# Mutating a nanobody against a bacterial TNT domain

The starting design is a 120-residue nanobody (VHH) modelled against a bacterial TNT domain-containing protein, where it rests mainly on strands. All structures and binding outcomes here come from computation, not measurement.

Target: MDEAGHIIWPPNRGFAGEPKSTFLETGSRVDRYGYEGGTFVSPEGTPYLNRSLAPGTDLQPYNVYEVVKPVEVQAGEIAPWFDQPGGGLQYEFSKPINELIEDGTLRRVGP

Starting nanobody: QVQLQESGGGLVQAGGSLRLSCAASGSILGIFIADWDRQAPGKQRELVATISRSGSTKYADSVKGRFTISRDNAKNTVYLQMNSLKPEDTAVYYCNALILLRGGRYRDYWGQGTQVTVSS

Predicted complex (target, then binder):
């Protein structure tokens, strides 16, 4: 947080290094704390502290998604930020999650 | 301590072949995703090839059909087979990998690079 109370977001979109292009395959499960206008997920069950999420994110919606159609993502190590250790894996979609659900690429499967 | 060590570089005549190796050592569970990058003098570093956990590959257009990335998960090693080499392929080649560490965390590593020189 800066002195005005604004969130100071991590550089490099939260990646600790250069993200790598890969595909999530059909049947893969990923999850997210946050609204579906966002683009970031992690492998289902990634420990919360390894996600380096902004304060209060644990109170936002939690959803699990299943990949229905293979989809290209940027993948990489999560940097330490927000006094969290990072070190989890994050995937960044090229489109918001709500659009990927609408076009059939992802589907909600839980919690 | 985790290290990536490249080997297999050297001097070769145009039209020749080299095979680069990148071996990951230390307390690791495995290589998740790996890249080969290269940097020629006075140029920016460029992505040459990438290989996913499942073995899917992508290549820069400049090397398609000539270079092949592969992996041996039992040896924690990634390879770059370079065929039909051209003087334009002269560069330092770097291995870069996202490593799954013992303990379940992921971390990005770079090797120190290996020189490839292609003479005309």
């Amino acid at each position: 947080m800066d002195e005005a109370g604004h969130i100071i977001w991590p550089p490099n979109r939260g990646f600790a290094g250069e993200p790598k292009s890969t595909f999530l395959e059909t049947g893969s499960r990923v999850d997210r704390y946050g609204y579906e206008g966002g683009t970031f997920v992690s492998p289902e069950g990634t420990p919360y502290l390894n996600r380096s999420l902004a304060p209060g994110t644990d109170l936002q919606p939690y959803n699990v998604y299943e990949v229905v159609k293979p989809v290209e993502v940027q993948a990489g190590e999560i940097a330490p930020w927000f006094d969290q250790p990072g070190g989890g894996l994050q995937y960044e979609f090229s489109k918001p999650i709500n659009e990927l659900i609408e076009d059939g690429t992802l589907r909600r499967v839980g919690p | 301590q985790v290290q990536l060590q490249e080997s297999g570089g050297g001097l070769v005549q145009a039209g020749g072949s080299l095979r680069l190796s990148c071996a990951a050592s230390g307390s690791i569970l495995g290589i998740f995703i790996a890249d080969w990058d290269r940097q020629a003098p006075g140029k920016q570093r460029e992505l040459v090839a990438t290989i996913s956990r499942s073995g899917s590959t992508k290549y820069a257009d400049s090397v398609k059909g000539r270079f092949t990335i592969s992996r041996d998960n039992a040896k924690n090693t990634v390879y770059l087979q370079m065929n039909s080499l051209k003087p334009e392929d002269t560069a330092v080649y770097y291995c870069n990998a996202l490593i799954l560490l013992r303990g379940g965390r992921y971390r990005d590593y770079w090797g120190q690079g290996t020189q490839v020189t292609v003479s005309s």

Numbering runs sequentially along each chain, without an antibody scheme. The target's K20 meets the binder's I33 and D35 in CDR1, and N96 and D108 in CDR3. The binder's F32 and Y106 lie against target L89, while its K58 in CDR2 forms a salt bridge with target E72.

Each variant is compared with the parent sequence, the best design up to that point. All mutations are in the binder.

## S52L

Our calculations indicate that S52L strongly disfavors complex formation. The CDR2 serine only grazes target T22, and with leucine there is no reliable pose. The larger side chain may simply lack room.

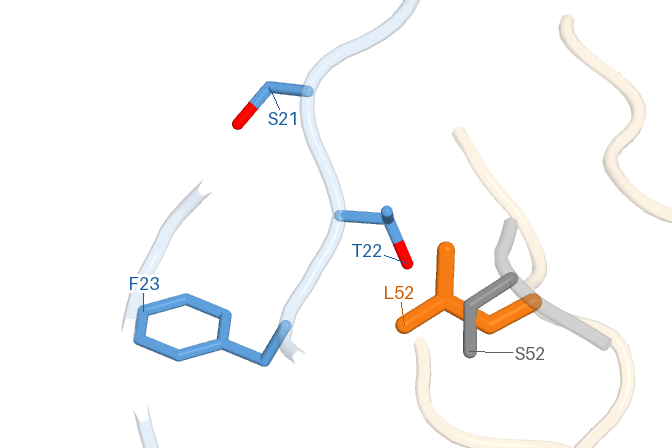
S52L beside target S21, T22 and F23, with the old side chain gray, the new one orange and target residues blue. Dashes in these pictures mark polar contacts in a single prediction; a bond that most other predictions lack is treated as absent in the text.

## N96D/R107V

N96D/R107V is predicted to be far worse than the parent sequence. In CDR3, N96 hydrogen-bonds to target K20 and R107 lies against target E77. Aspartate might seem a natural partner for lysine, but the variant cannot be placed confidently, and either mutation could be responsible.

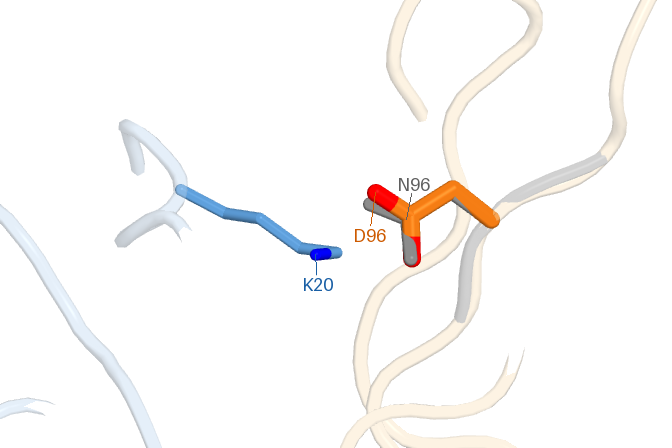
N96D near target K20, with the variant laid onto the parent's pose.

## I33Y/R105I

The I33Y/R105I variant is expected to engage the target much less strongly. I33 sits against target K20 and T22, while R105 hydrogen-bonds to the backbone of target P85. Tyrosine may crowd the first site and isoleucine cannot make that bond, though no dependable pose emerges to show either effect.

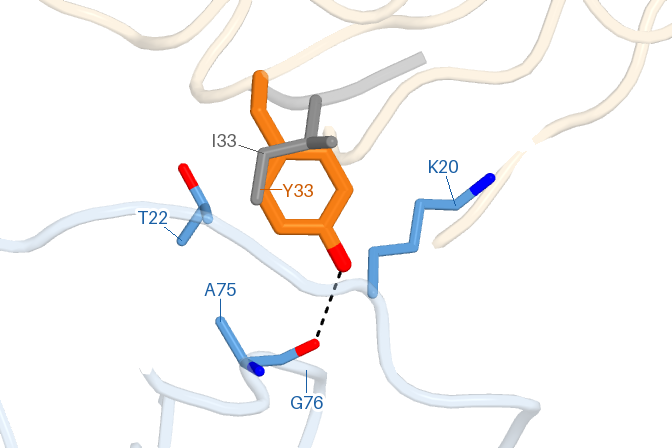
I33Y among target K20, T22, A75 and G76.

## S54T

S54T is computed to be roughly neutral toward complex formation. At this CDR2 position, serine and threonine both just brush E25 in a target loop, so the extra methyl group appears to add nothing. The parent keeps serine.

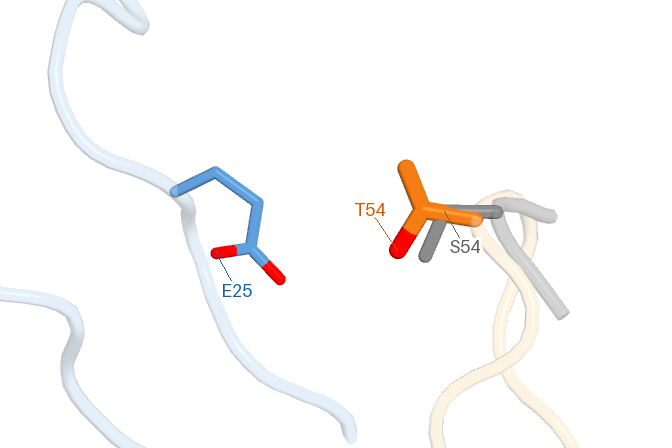
S54T next to target E25.

## R105T/D108W

Against the parent sequence, R105T/D108W comes out far worse in the model. D108 forms a salt bridge with target K20 and a backbone hydrogen bond to target E77. Tryptophan may be too bulky there, and threonine lacks the reach of R105. With no trustworthy pose, both explanations remain tentative.

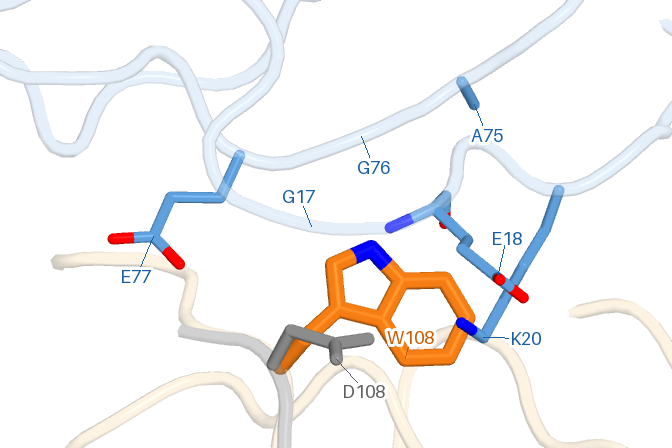
D108W near target E18, K20 and E77, with the variant laid onto the parent's pose.

## G104M

The G104M variant is predicted to engage the target more strongly. The CDR3 glycine has no lasting contact, whereas methionine settles against target P43, G45, T46 and P47. Its flexible, nonpolar side chain plausibly suits the proline rings of this mostly loop segment. G104M joins the parent sequence.

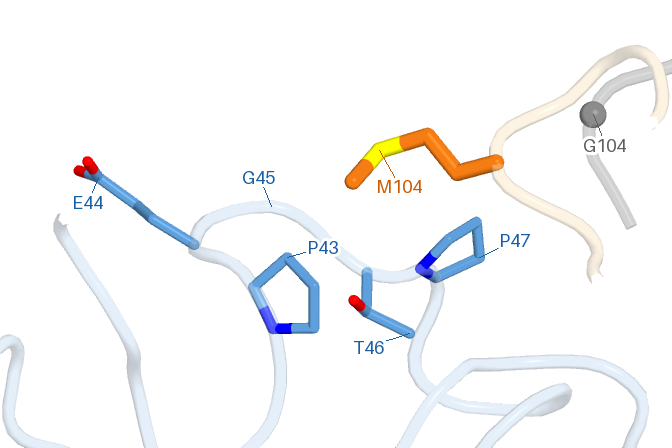
G104M against the target segment from P43 to P47.

## D35W/A97D

The calculations suggest that D35W/A97D heavily disfavors the complex. In the current parent, D35 makes a salt bridge with target K20, which the binder's A97 lightly touches. The variant adopts a different pose, with W35 against target G45, T46 and P47 and D97 lacking a stable partner. Disrupting the surroundings of K20 may be what displaces it.

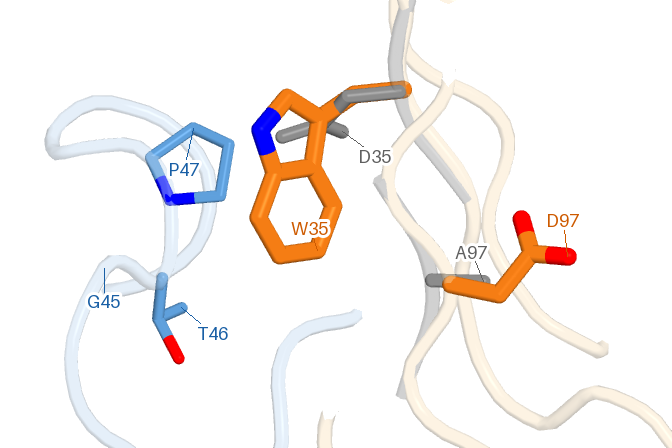
D35W/A97D with target G45, T46 and P47, the old binder laid onto the new pose.

## N96H/R107Y

N96H/R107Y falls far below the parent sequence in predicted binding and yields no convincing pose. It replaces both the asparagine bonded to target K20 and the arginine that now forms a salt bridge with target E77. As with N96D/R107V, the two positions change together, so their contributions cannot be separated.

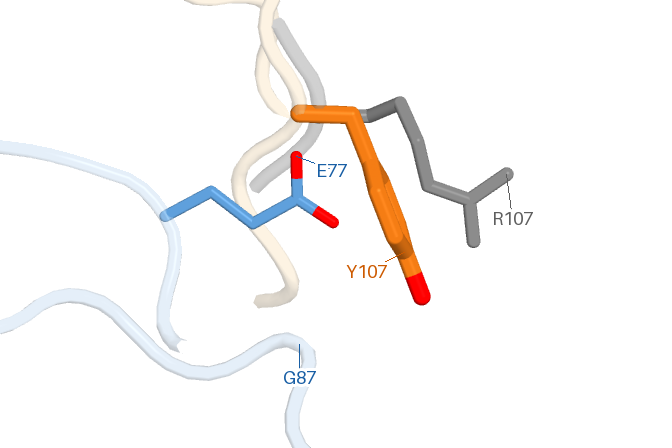
R107Y near target E77 and G87, with the variant laid onto the parent's pose.

## S52T

The S52T variant is modelled as engaging the target less strongly. Threonine presses against target T22, which serine only skims. Together with the larger loss for leucine, this suggests a tight space where added contact amounts to crowding.

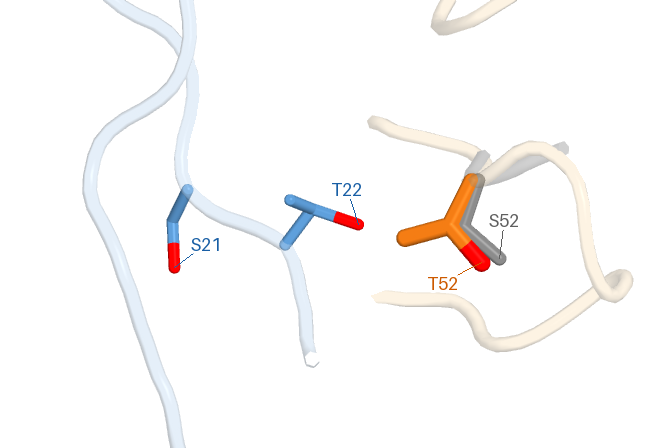
S52T beside target S21 and T22.

## I33L/D35G

By our calculations, I33L/D35G greatly disfavors complex formation, leaving no well-defined pose. Leucine reshapes the side chain lying on target K20 and T22, and glycine removes a carboxylate paired with K20. The lost charge is the more drastic chemical change, but its effect is not isolated.

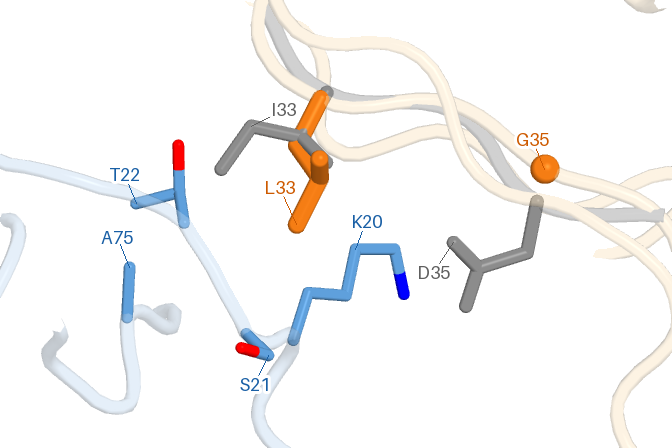
I33L/D35G near target K20, T22 and A75, with the variant laid onto the parent's pose.

## S54K/S56R

S54K/S56R is predicted to improve on the parent sequence. K54, like serine, scarcely reaches target E25. Position 56, also in CDR2, goes from no persistent contact to an arginine that lies on target F23 and forms a salt bridge with E25. Its long, positive side chain suits an aromatic ring near an acid and probably explains the gain. Both mutations are carried forward.

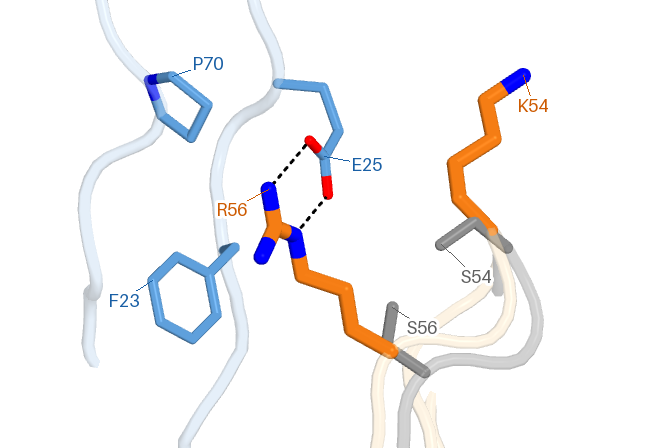
S54K/S56R with target F23, E25 and P70.

## K54S/L100E

The K54S/L100E variant is expected to bind more strongly than its parent. With R56 present, the restored serine hydrogen-bonds to target E25 and fits against it, as lysine did not. Position 100 in CDR3 makes no consistent contact as leucine or glutamate. The contacts point to S54, although an indirect effect of E100 is possible. Both enter the parent sequence.

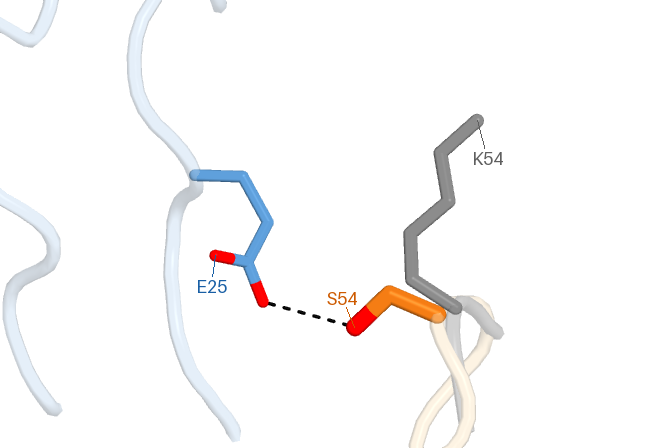
K54S next to target E25.

## I33L/R56S

The model indicates that I33L/R56S disfavors complex formation. L33 still rests on target K20 and T22, but S56 gives up arginine's contacts with target F23 and E25. The binder's S54 and L98 also lose their packing on target E25 and K20, respectively. Removing arginine is a likely cause, though leucine may contribute.

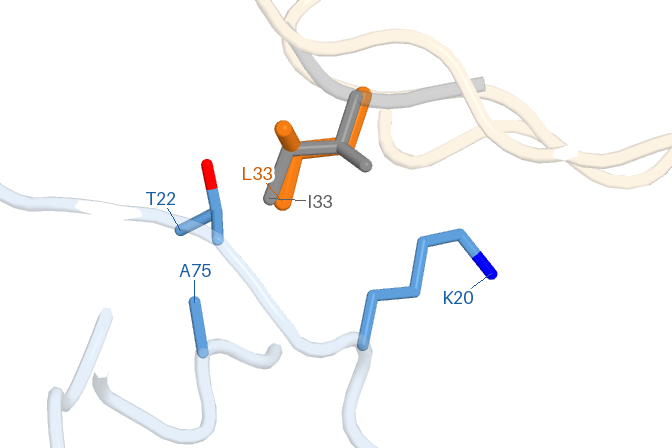
I33L among target K20, T22 and A75.

## A97S/D108E

A97S/D108E is about equivalent to the parent sequence in predicted binding. S97 remains at the fringe of target K20. E108 keeps the backbone hydrogen bond to target E77 but loses the salt bridge with K20, which therefore seems dispensable in this variant. Neither mutation is kept.

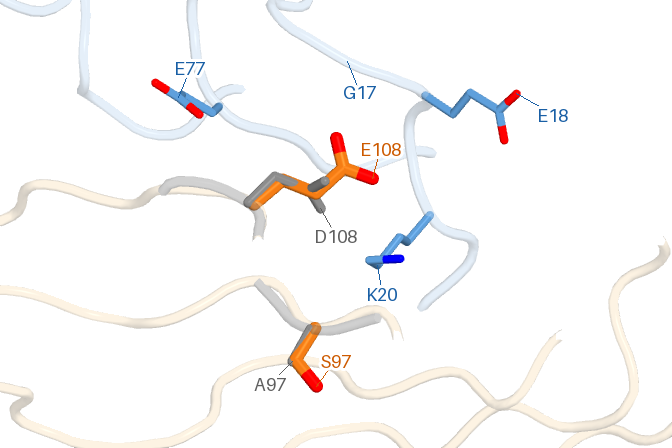
A97S/D108E near target E18, K20 and E77.

## S52G

The S52G variant is computed to engage the target about as strongly as its parent. Glycine, like serine, makes only glancing contact with target T22. Across the substitutions here, small size appears to matter more than the hydroxyl group. Serine stays.

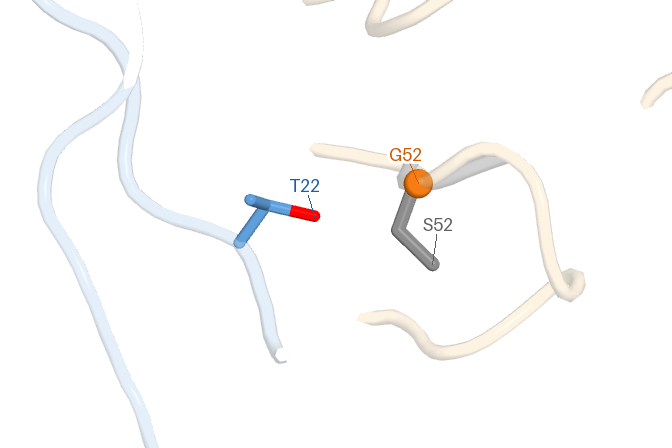
S52G beside target T22.

## R105H/Y106F

Our calculations indicate that R105H/Y106F disfavors the complex. F106 preserves tyrosine's packing on target L89 and its backbone-to-backbone hydrogen bond with target G87. R105 by now only grazes target N50 and G87, and histidine grazes G87 alone. These small differences do not clearly explain the loss, and the parent is retained.

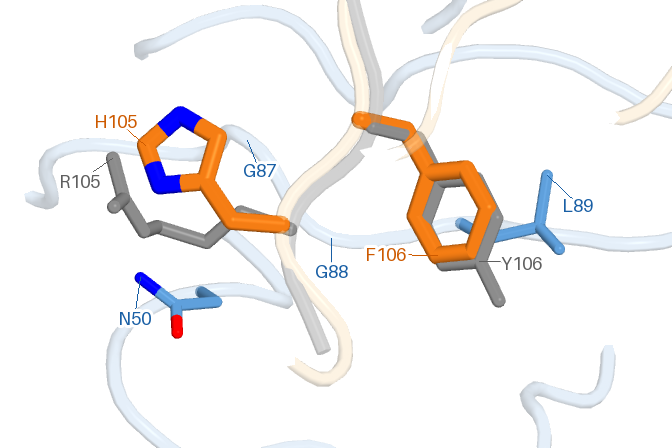
R105H/Y106F with target N50, G87, G88 and L89.

## What this target wants from a binder

The best design carries S56R, L100E and G104M, with position 54 back at serine. It has a confidently modelled interface and is predicted to bind far better than the start.

Final nanobody: QVQLQESGGGLVQAGGSLRLSCAASGSILGIFIADWDRQAPGKQRELVATISRSGRTKYADSVKGRFTISRDNAKNTVYLQMNSLKPEDTAVYYCNALIELRGMRYRDYWGQGTQVTVSS

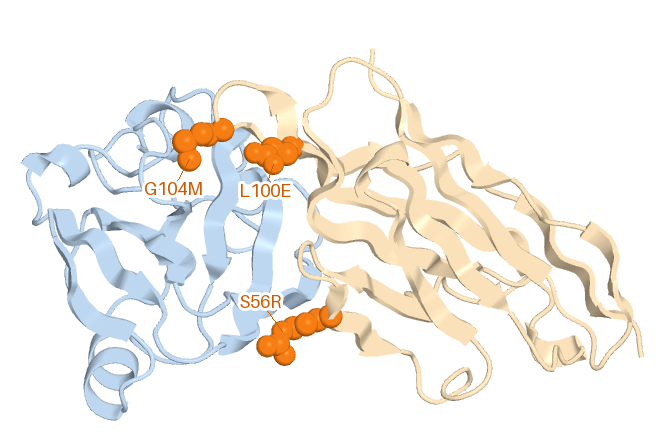
The final complex, with the target pale blue, the binder pale orange and side chains that differ from the start as orange spheres.

The predictions favor keeping the binder's polar D35, N96 and D108 around target K20, with aliphatic I33 and L98 alongside, although glutamate appears tolerable at 108. The binder's aromatic F32 and Y106 cover target L89, and its basic K58 and R107 face target E72 and E77. Most of this support comes from contacts and paired mutations, so individual requirements remain uncertain.

The clearest predicted gain from a single mutation is a flexible, nonpolar methionine at binder position 104, against target P43 to P47. The predictions also favor arginine at 56, spanning target F23 and E25, with a small hydrogen-bonding serine at 54. They argue against anything larger than serine at 52, and suggest avoiding bulky aromatics around target K20 or the loss of the binder's acid at 35.